Scientist: How does a nanobody grip a largely helical surface where two glutamates sit among leucines and isoleucines? It has to cover the greasy side chains without leaving the charges short of partners. The target is a YafQ family toxin from a type II toxin-antitoxin system.

Target: MTYTVHTTSKFERDIKRCKKRHLDINLLLETVEILKNTGSLPSQYHPHKLSGKYAGLWECHIQGDWLLIWSQDDTELILLFTDIGTHSDLF

Starting nanobody: DVQLVESGGGLVQAGGSLRLSCAASGFTVSEAPMYWGRQAPGKGREWVSGIYKSKGVAAYASSVKGRFTISRDNAKNTLYLQMNNLKPEDTALYYCAKGEVVGLEIPKYWGQGTQVTVSS

Colleague: Numbering runs sequentially along each chain, with no antibody scheme. The binder's CDR2 hydrogen-bonds to target E30, its Y35 and K108 meet target E33, and CDR3 covers target L29. All structures and binding effects here are computed, not measured, and may be mistaken. Each mutant is compared with the template, the best design so far.

Scientist: What does K53V/S54G do in CDR2?

Colleague: Both original residues bond to target E30 through their backbones, and S54 adds a side-chain bond to it while touching target L27. Predicted binding is greatly improved, and this becomes the template. The backbone bonds survive, the serine's other contacts go, and binder K55 now reaches target I62, while binder V57 leaves target Y45. Glycine may let the loop settle differently, though this pair cannot separate the edits.

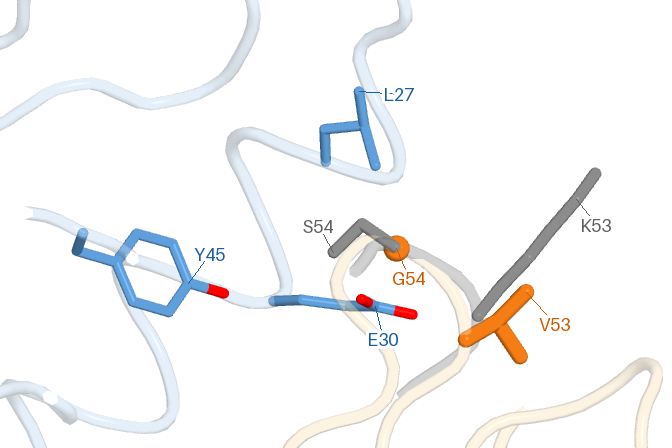
S54G and K53V near target L27, E30 and Y45, with old side chains gray, new ones orange and target residues blue. In every panel, a dashed line is a polar contact in that particular model; the discussion ignores those that don't recur across predictions.

Scientist: And E31S in CDR1?

Colleague: Binder E31 has no lasting contact with the target. The edit is predicted to be harmless, and the template stays. Serine makes no contact either, which probably explains the indifference.

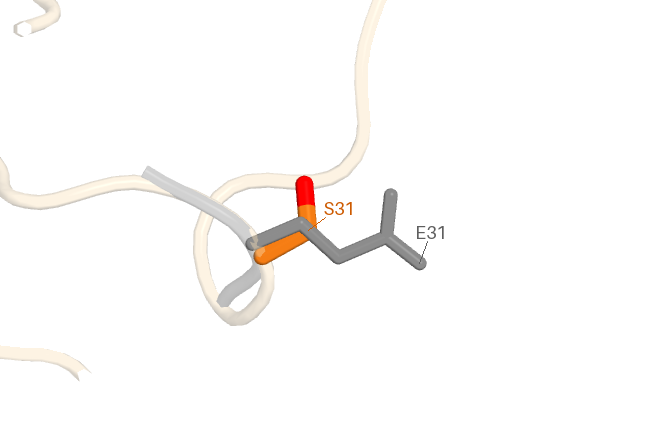
E31S, with no target residue near enough to draw.

Scientist: What about A58Y/E105A?

Colleague: A58 in CDR2 grazes target P42, and E105 in CDR3 grazes target L29. The mutant underperforms badly in silico and is dropped. It cannot be placed reliably on the target, so contacts cannot explain the loss or assign it to either edit.

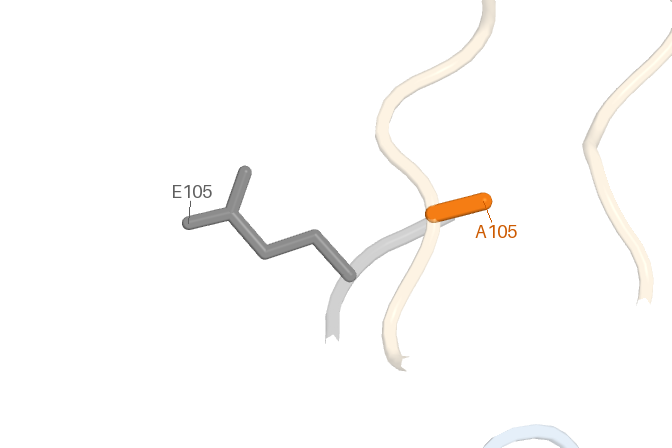
E105A overlaid on the template's pose, with no target residue near enough to draw.

Scientist: How does Y35K/G54A fare?

Colleague: Y35 in CDR1 rests against target E33 and hydrogen-bonds to it, while binder G54 offers its backbone to target E30. Predicted binding is reduced, so neither edit stays. K35 forms a salt bridge with E33, but binder K108 loses its own, and binder I106 leaves target L29. A54 keeps the backbone bond and touches target L27. The lysines may compete for one carboxylate, though the added methyl could also cost something.

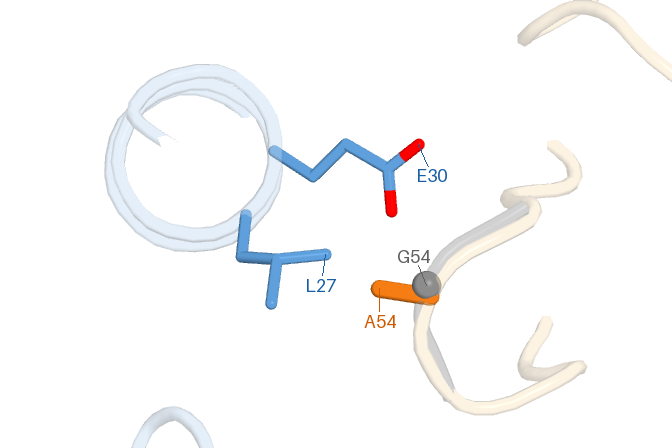
G54A beside target L27 and E30.

Scientist: What happens with Y52A?

Colleague: In the template, this CDR2 tyrosine lies across target E30, E33 and I34 and hydrogen-bonds to E33. Removing it is predicted to be very harmful. Alanine reaches only E30, binder Y35 loses its bond to E33, and binder K55 no longer rests against target Q44 and I62. The ring seems both to cover the helix and to position its neighbours.

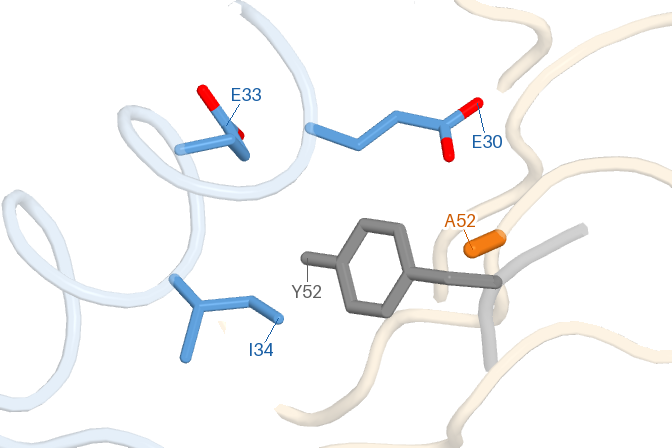
Y52A with target E30, E33 and I34.

Scientist: And A32V/G54S/P107E?

Colleague: Neither A32 in CDR1 nor P107 in CDR3 touches the target consistently, and G54 has its backbone bond to target E30. This mutant outperforms the template in silico and replaces it. S54 regains its contact with target L27 and its side-chain bond to E30, and binder I106 also reaches E30. V32 and E107 make no persistent contacts. This mutant alone cannot tell us which edit helps.

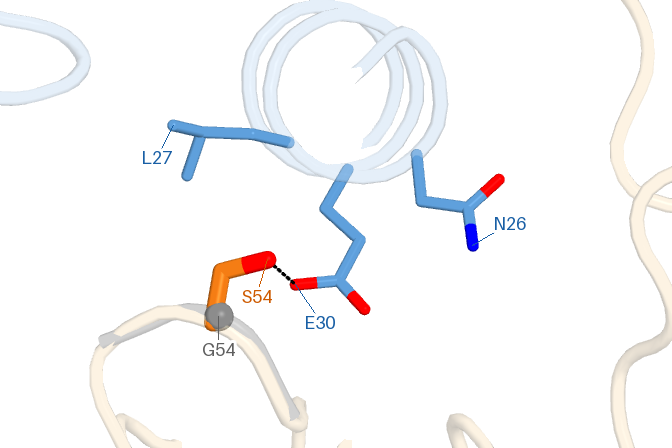
G54S near target N26, L27 and E30.

Scientist: What does S54G do by itself on that template?

Colleague: The serine touches target L27 and bonds to target E30 through both backbone and side chain. Predicted binding is improved, so glycine is carried forward. Only the backbone bond remains, suggesting that backbone freedom or a close approach is worth more here than the extra contacts. The previous gain therefore appears to come from A32V, P107E or both, perhaps through loop shape.

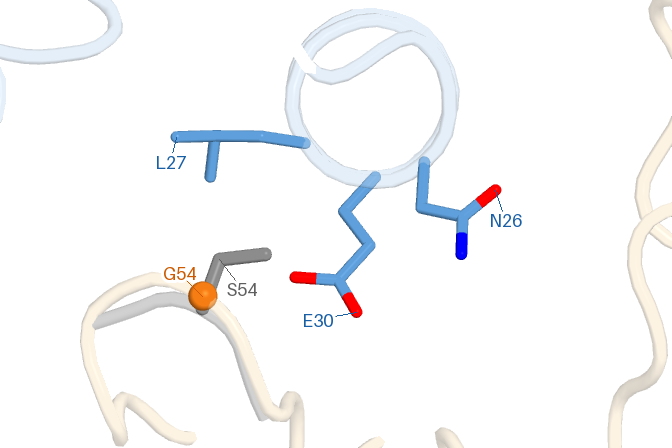
S54G near target N26, L27 and E30.

Scientist: How about G54Q/I106L?

Colleague: G54 has just that backbone bond, and I106 in CDR3 covers target L29 and E30. Predicted binding is sharply reduced, and the template stands. Q54 keeps the bond and lies against target L27 and E30, L106 shifts to target E33, and binder P33 closes on E30. Bulk at 54 may hinder the loop, but leucine's different branching could matter too.

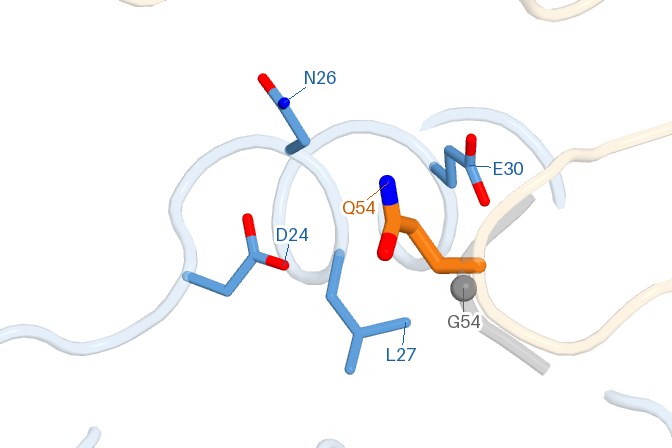
G54Q among target D24, N26, L27 and E30.

Scientist: What comes of Y35V?

Colleague: Binder Y35 leans on target E33 and donates a hydrogen bond to it. Predicted binding is essentially unchanged, and the template keeps tyrosine. Valine only brushes E33, while binder P33 settles against target E30. The bond looks dispensable, perhaps because binder Y52 and K108 already serve that carboxylate.

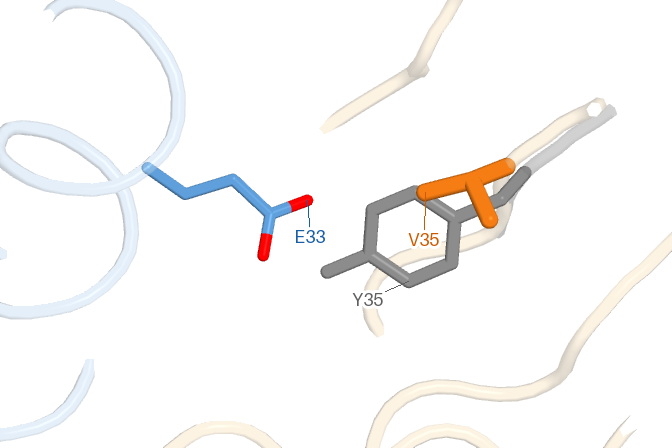
Y35V beside target E33.

Scientist: And K55E/V101E/I106Y?

Colleague: K55 in CDR2 runs along target Q44, Y45 and I62, bonding to the I62 backbone. In CDR3, V101 covers target N26 and L29, and I106 covers target L29 and E30. The combination is predicted to be very harmful. No dependable pose emerges, so any reason is conjecture. Glutamate cannot replace lysine as a hydrogen-bond donor, and two new negative charges may be unwelcome near an acidic helix.

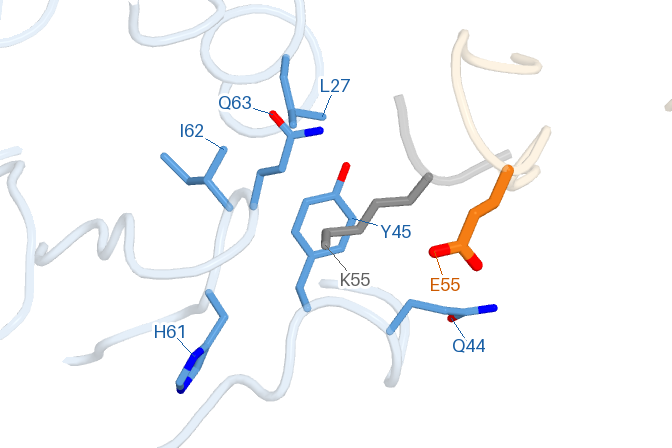
K55E overlaid on the template's pose, near target L27, Q44, Y45, H61, I62 and Q63.

Scientist: What about P33Y/L104I?

Colleague: P33 in CDR1 lightly touches target E30, and L104 in CDR3 skims target I25 and L29. In silico, the mutant underperforms by a wide margin. Binder Y33 presses on E30 and bonds to the backbone of target N26, while I104 grazes target E12, I15 and L29. However, binder Y35 and Y52 both lose their bonds to target E33. The new ring may disturb that neighbourhood, although its effect is not isolated.

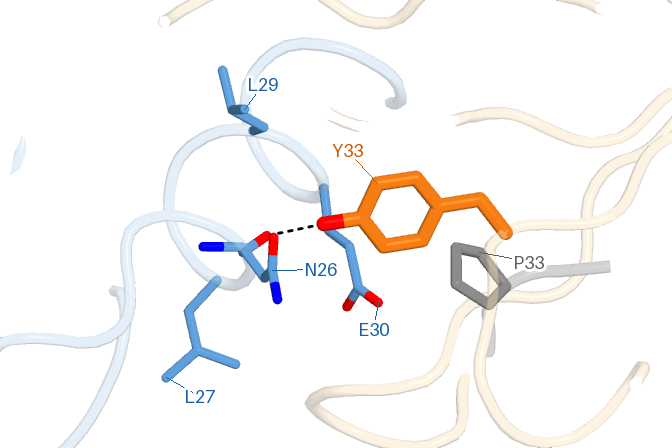
P33Y with target N26, L27, L29 and E30.

Scientist: How does Y52W compare?

Colleague: The tyrosine spans target E30, E33 and I34, with its hydroxyl bonded to E33. Predicted binding is greatly reduced. Tryptophan covers the same residues without that bond. Binder I106 gains contact with E33, but binder Y35 no longer lies against it, V53 loses its backbone bond to target E30, and V101 leaves target N26. Taken with alanine, this suggests that the site suits tyrosine's particular size and hydroxyl.

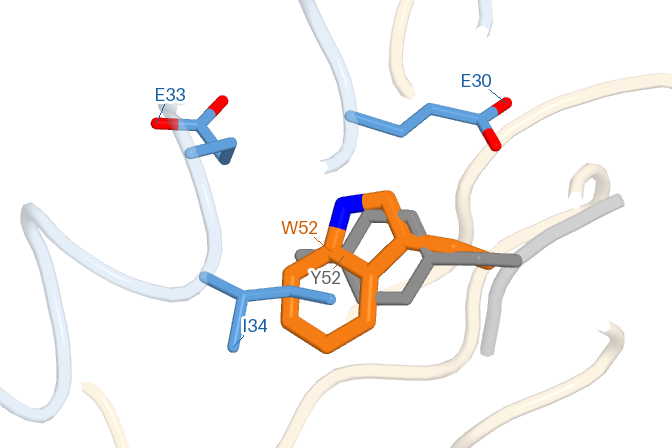
Y52W against target E30, E33 and I34.

Scientist: And K55P/K108Y?

Colleague: K55 reaches target Q44, Y45 and I62, and K108 in CDR3 makes the salt bridge to target E33. Together the edits are predicted to be strongly harmful. P55 retains only Y45, which binder V57 now also touches, and Y108 rests on E33 with a neutral hydrogen bond. Binder Y52 loses its bond to E33, while V101 and I106 lose target N26 and E30 respectively. Lost reach, lost charge and proline's rigidity are all plausible causes.

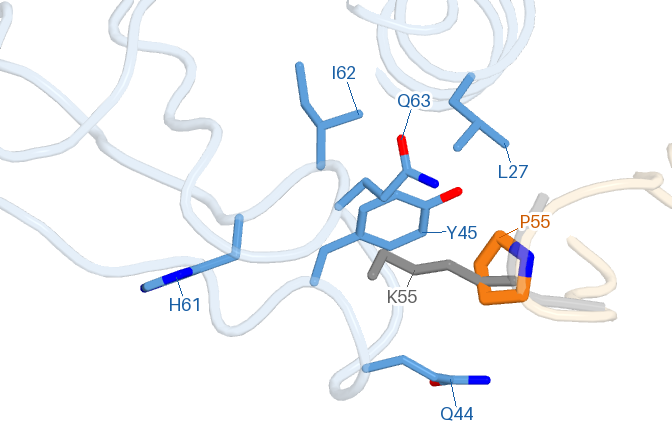
K55P near target L27, Q44, Y45, H61, I62 and Q63.

Scientist: What does L104H do?

Colleague: Binder L104 makes only glancing contact with target I25 and L29. The swap is predicted to be harmless, and leucine stays in the template. Histidine gains a hydrogen bond to target K19, but at the interface's edge that may merely replace a bond to water.

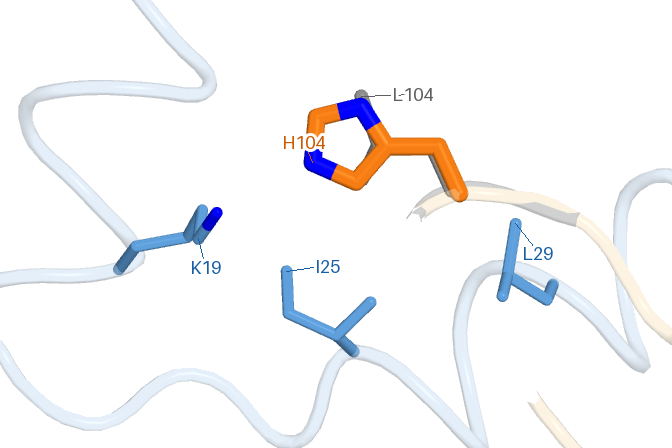
L104H with target K19, I25 and L29.

Scientist: What happens with G54D/K55Y/V101N?

Colleague: G54 bonds to target E30, K55 lies along target Q44, Y45 and I62, and V101 covers target N26 and L29. The mutant heavily underperforms in silico, although its contacts are plentiful. D54 keeps the backbone bond and touches target L27 and Y45. Y55 meets target Q44, Y45 and Q63 and bonds to the backbones of target H61 and Q63. N101 keeps valine's contacts and adds a bond to N26. Placing aspartate near E30, or stripping water from polar groups, may outweigh all that.

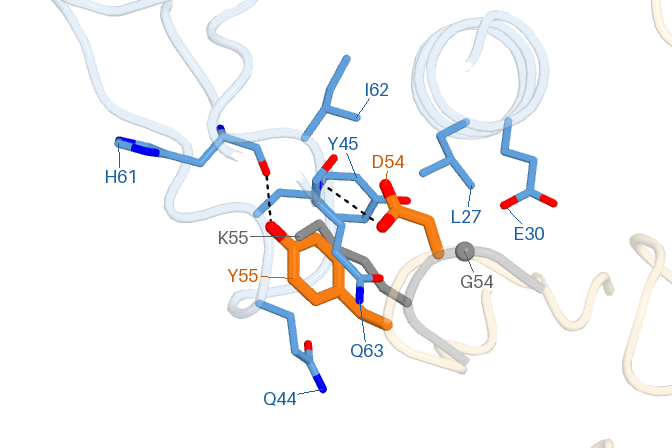
K55Y and G54D among target L27, E30, Q44, Y45, H61, I62 and Q63.

Scientist: And P33H/V57D/V101Q?

Colleague: P33 brushes target E30, V57 in CDR2 sits on target P42 and Q44, and V101 sits on target N26 and L29. Predicted binding is severely reduced, and the edits are discarded. There is no trustworthy pose to inspect. Making two small hydrophobic contacts charged or polar could be costly, but no single edit can be blamed.

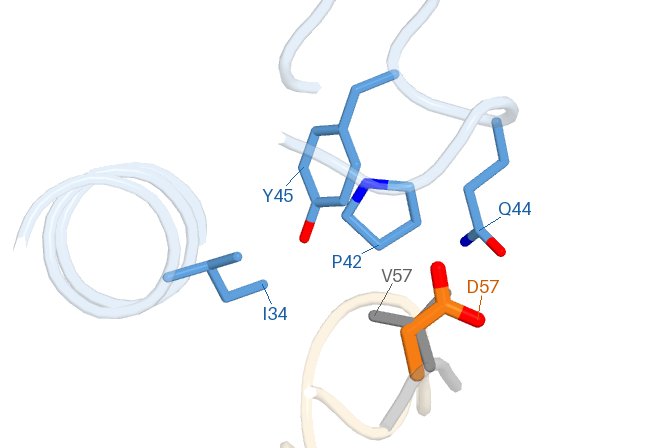
V57D near target I34, P42, Q44 and Y45.

Scientist: Which design comes out best overall?

Colleague: The template carrying A32V/K53V/S54G/P107E. Its predicted binding is greatly improved over the start, and its interface is modelled with confidence.

Final nanobody: DVQLVESGGGLVQAGGSLRLSCAASGFTVSEVPMYWGRQAPGKGREWVSGIYVGKGVAAYASSVKGRFTISRDNAKNTLYLQMNNLKPEDTALYYCAKGEVVGLEIEKYWGQGTQVTVSS

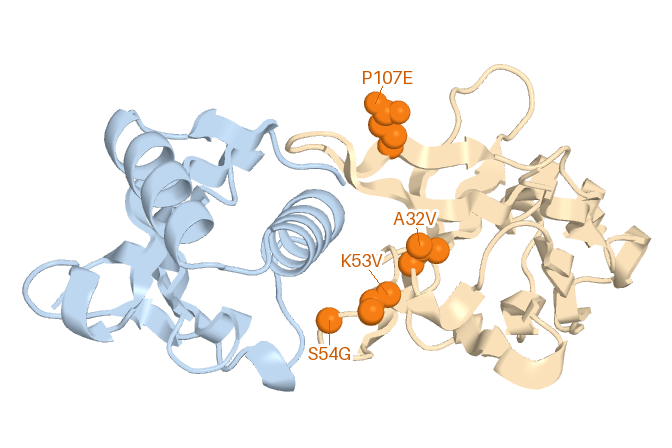
The whole final complex, with the target pale blue, the binder pale orange and side chains that differ from the start as orange spheres.

Scientist: So what does this target want from a binder?

Colleague: The predictions most clearly favor tyrosine at binder position 52, spanning target E30, E33 and I34, and glycine at 54, which joins V53 in offering backbone bonds to E30. They also favor retaining V32 and E107 together, although neither steadily touches the target.

With less certainty, since these changed only in combination, they favor lysine at 55 to reach the backbone of target I62, lysine at 108 to pair with target E33, and aliphatic side chains at 57, 101 and 106. Binder W47 on target N37 and T38, and binder A59 on target I34, complete the modelled interface but are untested. Binder positions 35 and 104 tolerate some change.

The predictions argue against shrinking or enlarging binder residue 52, adding a side chain at 54 and, more tentatively, putting bulk at 33 or acids on the contact face. They favor preserving the fit around the two target glutamates over simply adding contacts.